A phenylalanine on an exposed strand near the start of the chain marks this site on the ADP-ribose pyrophosphatase YjhB, a NUDIX family enzyme. Its ring offers a binder a hydrophobic surface, and its backbone offers hydrogen bonds.

The target sequence is: MTATPASFPVSVKGVAVRDGRVLLLRNERSEWELPGGRIERGESPEECLVREVAEETGWRVRAGPILDSWIYHIAAVDRSVFVVTYGCHPDDCGDPVASHEHNDIGLFSPAEAADLHMPDGYKHSIGRWFTMLSGDSNRDRS

The starting 64-residue minibinder is: MEKYKVIFEEEVQKLLKNAFKGKLTDEERYLLAELLREYSKKGVEVEVYISKDGKVGLKFKFKN

Co-folded model of the target and the binder:
């Protein structure tokens, strides 16, 4: 039962949806991922999320609820990260623009996102947010 | 001047072990958000820590 002590950074990721499509970035490993990153000194997880989405995509967002969390082992570099995903609410933003740190950027329907080369945890988080957004829709009438 | 603290409080440990597996309940998501926000406000880096004997906690690094 004794194991080597381990320490994992906490990374926050955002599921930002506009017009029924989720905002995704393609990283240097040719995998799609949610925008986000590590919490920096003195910022809340929500502040980190807002900062990272703006830096990586040019979108201004407001943080919503946590969707999911898990330990993500990145096999390519043999590192582990504690990932925490949040729902996001984008403001009136233009087209997203990837930073120089990512190879591609796109807006995908849930069906398209399910077929992307992307970790299952991100796909689950995307599905959860779309479900929650549908549940929040007022069906009609006041 | 760098210091750190690891917290192994039973309720935090239970929450984090569930959070590692995913598919959190509504209560667990609320508590996780509260936990992360509380410790981030301390002006330090926050990491998940697993001890040699498998205890799970939060590790805080202080720079003052």
């Amino acid at each position: 039962m004794t194991a080597t002590p381990a320490s994992f950074p906490v990374s926050v990721k955002g599921v930002a949806v506009r017009d029924g499509r989720v905002l995704l970035l393609r990283n240097e490993r040719s995998e799609w991922e949610l925008p986000g990153g590590r919490i920096e000194r003195g910022e809340s997880p929500e502040e980190c999320l807002v900062r990272e989405v703006a830096e990586e995509t040019g979108w201004r967002v407001r943080a919503g609820p946590i969707l999911d969390s898990w330990i993500y082992h990145i096999a390519a570099v043999d590192r582990s990260v504690f990932v925490v995903t949040y729902g996001c609410h984008p403001d009136d933003c233009g087209d997203p623009v990837a930073s120089h740190e990512h190879n591609d950027i796109g807006l995908f329907s849930p069906a398209e996102a399910a077929d992307l080369h992307m970790p299952d945890g991100y796909k689950h988080s995307i599905g959860r947010w779309f479900t929650m957004l549908s549940g929040d829709s007022n069906r009609d009438r006041s | 001047m760098e210091k750190y603290k690891v917290i192994f409080e039973e309720e935090v440990q239970k929450l984090l072990k569930n959070a590692f597996k995913g598919k959190l309940t509504d209560e667990e998501r609320y508590l996780l958000a509260e936990l992360l926000r509380e410790y981030s406000k301390k002006g330090v880096e926050v990491e998940v820590y697993i001890s040699k004997d498998g205890k799970v906690g939060l590790k805080f690094k202080f720079k003052n």

Structures and binding effects here are all predictions, and they may be mistaken. The binder's second strand pairs with the target backbone at A6 and F8, that phenylalanine, while its two helices cover target I66, I71, F82 and V84. Each variant edits the binder and is compared with the baseline, the best design so far.

We begin with R37H and I50V. On the second helix, R37 forms a salt bridge with target E46; on the second strand, I50 pairs with target A6 and touches F8. The modelled interface improves, and both edits enter the baseline. The pose shifts, and H37 packs against target P45, I66 and Y86, hydrogen-bonding to Y86, while V50 keeps the old contacts. A compact polar ring may suit this patch, though the edits share the credit.

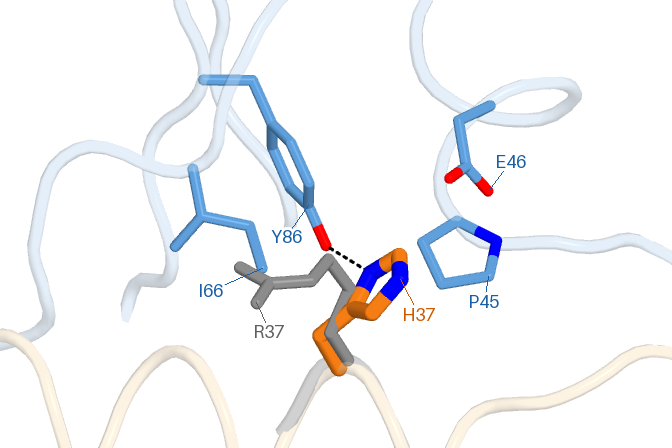
R37H beside target P45, E46, I66 and Y86, with the old binder laid onto the new pose, the old side chain gray, the new one orange and target residues blue. Throughout, dashed lines are the polar contacts of just the one model drawn; some don't hold up in repeat predictions, and the text doesn't count them.

E38L changes the next helical residue, which has no steady target contact. Predicted affinity is about the same, so the baseline stays. Leucine finds no partner either, which probably explains the indifference.

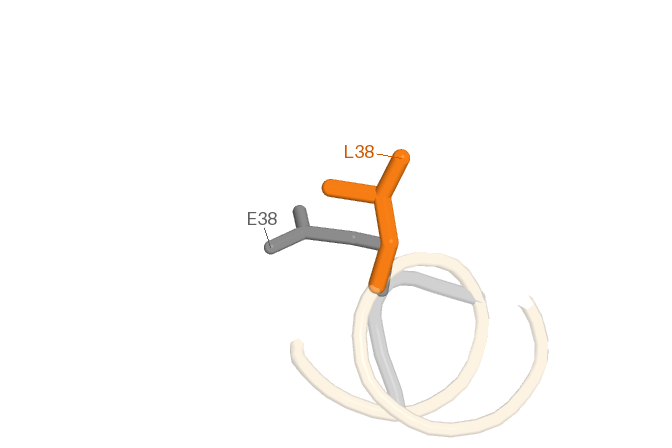
E38L, with no target residue close enough to draw.

Next come F20Y and V50L. F20, on the first helix, touches target F8, I71 and F82, and V50 sits against F8. This variant is inferior by the score. Y20 trades F82 for target H73, while L50 keeps valine's contacts. Either a hydroxyl among hydrophobic groups or extra bulk on the strand could be responsible.

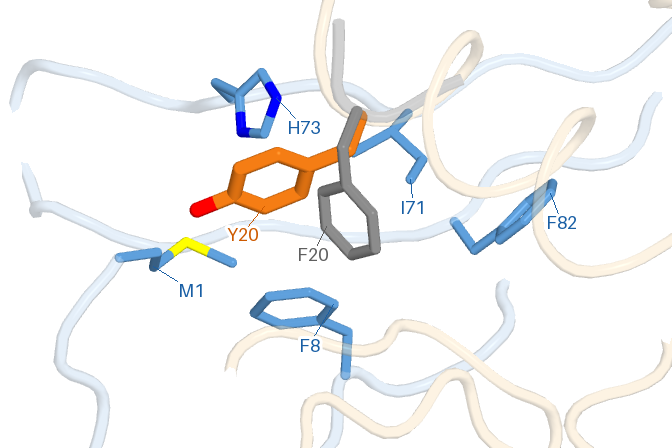
F20Y with target F8, I71, H73 and F82.

A33L enlarges a residue of the second helix that lies against target D68 and S69. The variant is predicted to bind far more weakly, and no reliable pose emerges. The helix probably passes too close to the target strand to accommodate leucine.

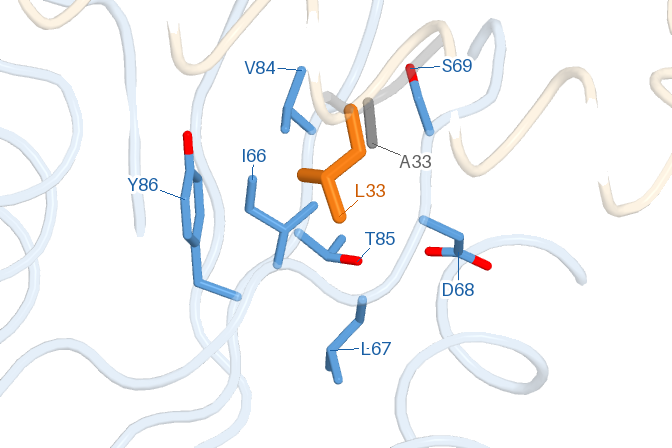
A33L laid onto the earlier pose, near target I66, D68, S69 and V84.

E47D shortens a strand residue that hydrogen-bonds to target S7, packs against S7 and F8, and forms a salt bridge with R38. The score hardly moves, and glutamate stays. Aspartate loses the hydrogen bond but keeps the packing and salt bridge, which apparently suffice.

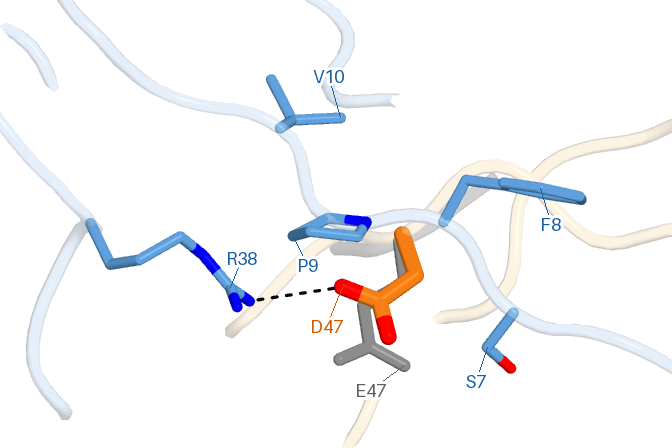
E47D with target S7, F8 and R38.

Now take A33G with V50I, removing the methyl group beside target D68 and S69 and restoring isoleucine beside F8. The modelled interface deteriorates sharply. G33 makes a backbone hydrogen bond to S69 but lacks alanine's packing, and I50 has the same partners as valine. Glycine can destabilize a helix, but this variant cannot separate the two edits.

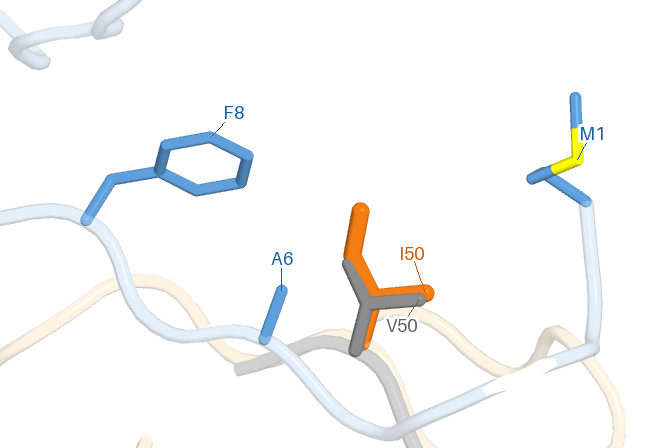
V50I with target M1, A6 and F8.

L36M alters a residue of the second helix resting on target F82 and V84. The edit is expected to enhance affinity and is carried forward. Methionine keeps both partners and also reaches target V10, while binder R29 and A33 gain backbone hydrogen bonds to target S69. An unbranched, flexible chain plausibly fits this hydrophobic patch more closely.

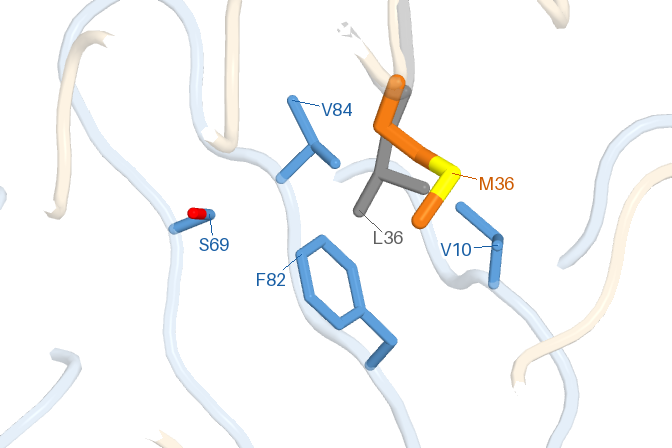
L36M with target V10, S69, F82 and V84.

In the pair Y30V and V44L, the helical tyrosine touches target I66, and the loop valine has no lasting contact. The pair is superior by the score and joins the baseline. V30 only grazes target L67 and R128, and L44 stays off the target. Nearby, however, binder G43 gains a backbone hydrogen bond with target G42, and binder V46 meets target V10. The benefit may be indirect, through how the binder settles.

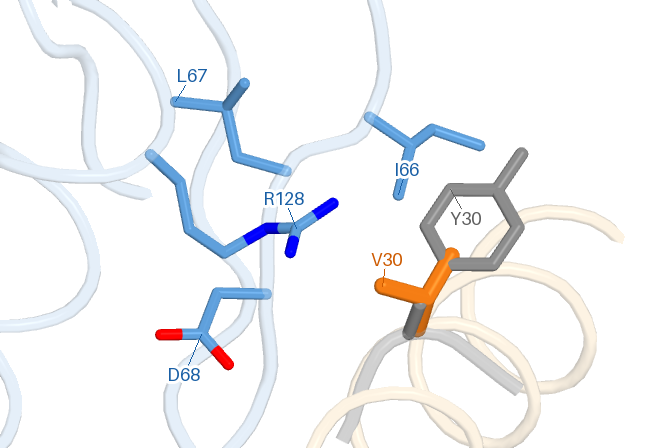
Y30V with target I66, L67, D68 and R128.

A33G returns, this time with K52S. A33 packs against target D68 and S69, and the loop residue K52 against T4 and P5. Predicted binding is essentially unchanged, and neither edit is kept. G33 preserves the backbone hydrogen bond to S69, while S52 merely brushes the target. Glycine seems tolerable here, which turns suspicion toward V50I in the earlier pairing.

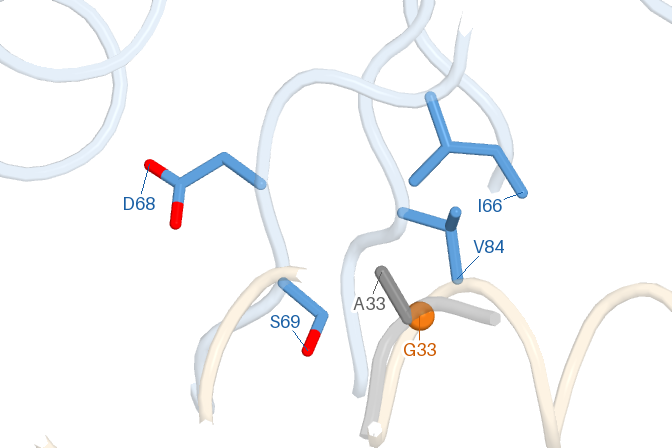
A33G with target I66, D68, S69 and V84.

L16F and K61F introduce two aromatic rings. L16, on the first helix, touches target F82, while K61, on the third strand, skims R41. A large reduction in affinity is expected. F16 still meets F82 and F61 has no steady partner, but binder A33 loses its hold on target D68 and S69. The bulkier F16 may push the helices out of place, although K61F could contribute.

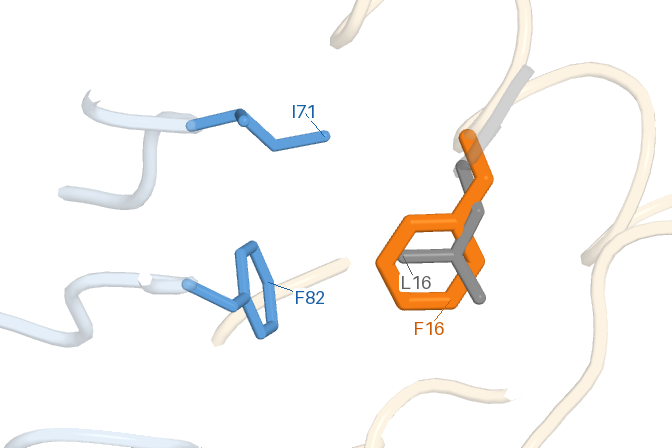
L16F with target I71 and F82.

E45Y and V50I both lie on the second strand, where E45 forms a salt bridge with target R41 and V50 contacts A6 and F8. This variant is far inferior by the score. Y45 gives up the bridge and scarcely reaches target I39; I50 keeps valine's contacts. Losing the charge pair is one plausible cause. Yet every variant that enlarges V50 has fared worse, a pattern that its contacts do not explain.

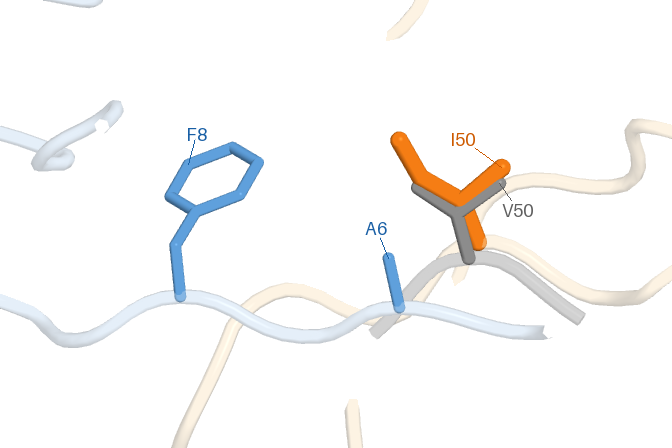
V50I with target A6 and F8.

On the first helix, N18K changes a residue with no steady contact, and F20L replaces the ring against target F8 and I71. The variant is predicted to bind more tightly and becomes the baseline. L20 keeps both partners, and K18 has none, so no new contact accounts for the gain. Leucine may fit more comfortably, or lysine may favor the helix.

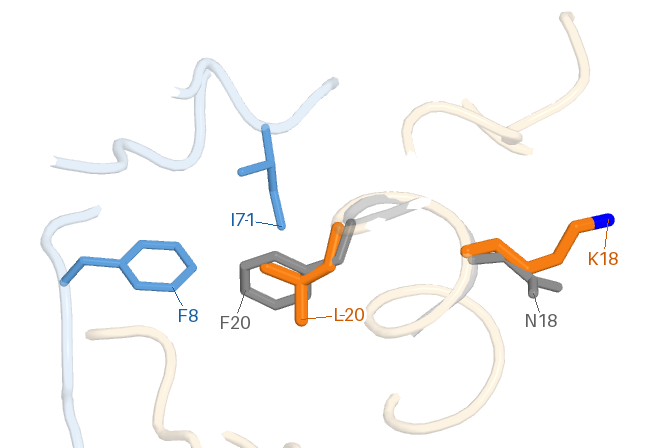
F20L and N18K with target F8 and I71.

K52S and D53N alter a loop in which K52 touches target P5 and D53 has no regular partner. The modelled interface is about as good as before, so the baseline stands. S52 lightly brushes target T2, A3 and P5, and N53 stays clear, suggesting that this loop contributes little.

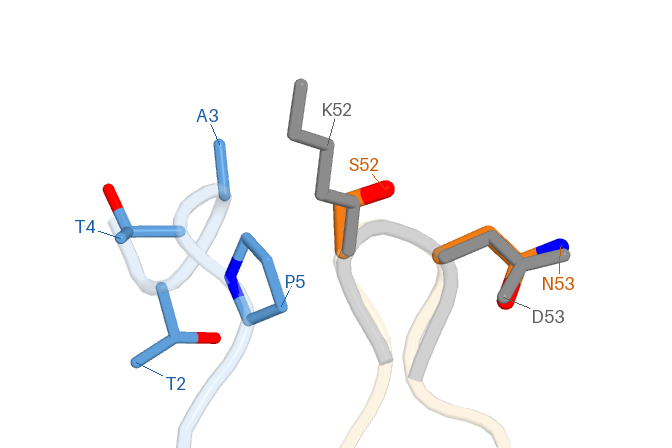
K52S and D53N with target T2, A3, T4 and P5.

K52S alone again removes the lysine lying against target P5. No real change in affinity is expected, and lysine is retained. Serine makes only glancing contact with target A3 and P5, so the lysine's packing appears dispensable.

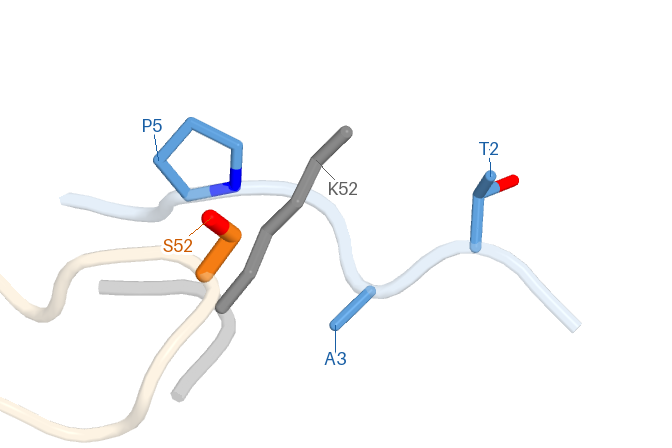
K52S with target T2, A3 and P5.

E47A removes the acidic side chain that engages target S7, F8 and R38. Weaker binding is predicted, and the edit is dropped. Alanine loses the hydrogen bond, the salt bridge and most of the packing. Since aspartate was tolerated without that hydrogen bond, the charge pair and packing are the likelier sources of the loss.

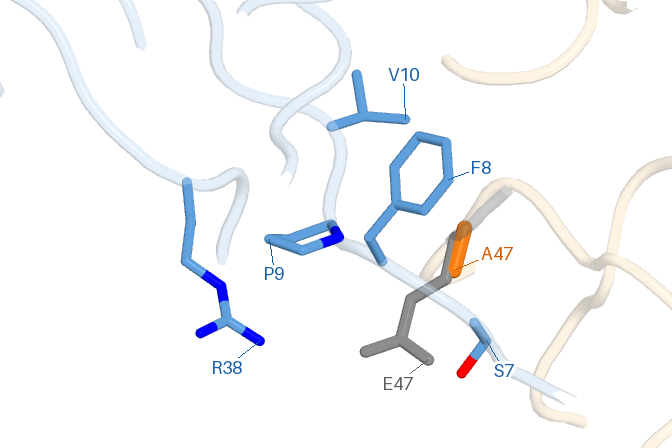
E47A with target S7, F8, V10 and R38.

Combining E47A with K52S trims both the partner of target R38 and the lysine on target P5. The modelled interface deteriorates. Both new side chains make only faint contacts. The single edits point to E47A as the cause, with no rescue from serine.

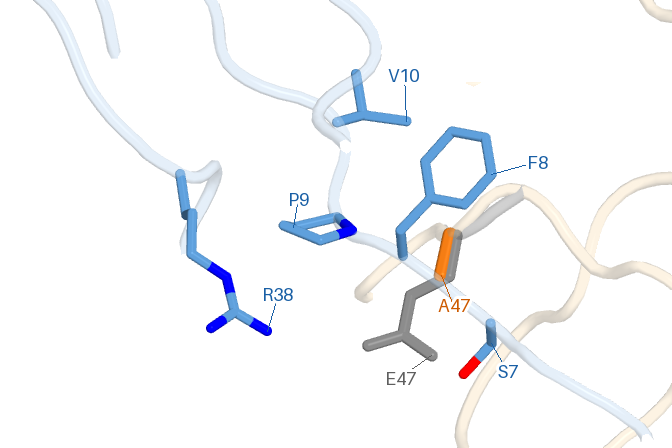
E47A, in the double variant, with target S7, F8, P9 and R38.

G22K adds a side chain in the loop between the helices, where glycine now has no steady target contact. The score is about level, and glycine remains. Lysine also fails to engage the target, presumably leaving the interface undisturbed.

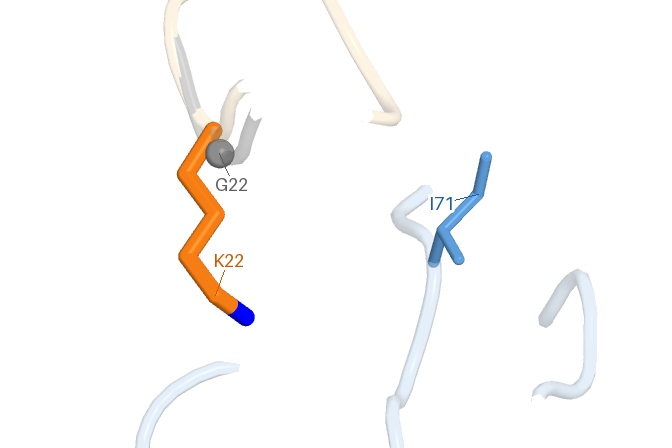
G22K near target I71.

The best design overall carries N18K, F20L, Y30V, L36M, R37H, V44L and I50V. It is far superior to the start by the score, and its interface is predicted with confidence.

Its sequence is: MEKYKVIFEEEVQKLLKKALKGKLTDEERVLLAELMHEYSKKGLEVEVYVSKDGKVGLKFKFKN

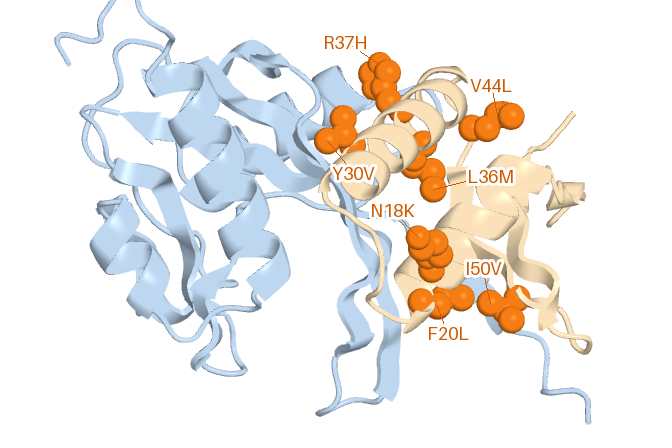
The final complex, with the target pale blue, the binder pale orange and side chains that differ from the start as orange spheres.

What, then, does this target want? The predictions favor a binder strand that pairs with target A6 and F8 through V50 and V48, with an acidic residue at binder position 47 facing target R38. They favor aliphatic side chains at binder positions 16, 20 and 32 over target F8, I71 and F82, and a flexible methionine at 36 reaching target V10. Along the second helix, R29 engages target D68 and S69, position 33 needs to be small, and H37 fits against target P45, I66 and Y86, although histidine was never tested alone. Binder positions 22, 38, 52 and 53 tolerate the changes tried.

The clearest things to avoid are bulk at binder position 33 and loss of the acid at 47. Anything larger than valine at 50, a ring at 16 or 61, and tyrosine at 20 or 45 are also disfavored by the predictions, with less certainty because each came with another edit.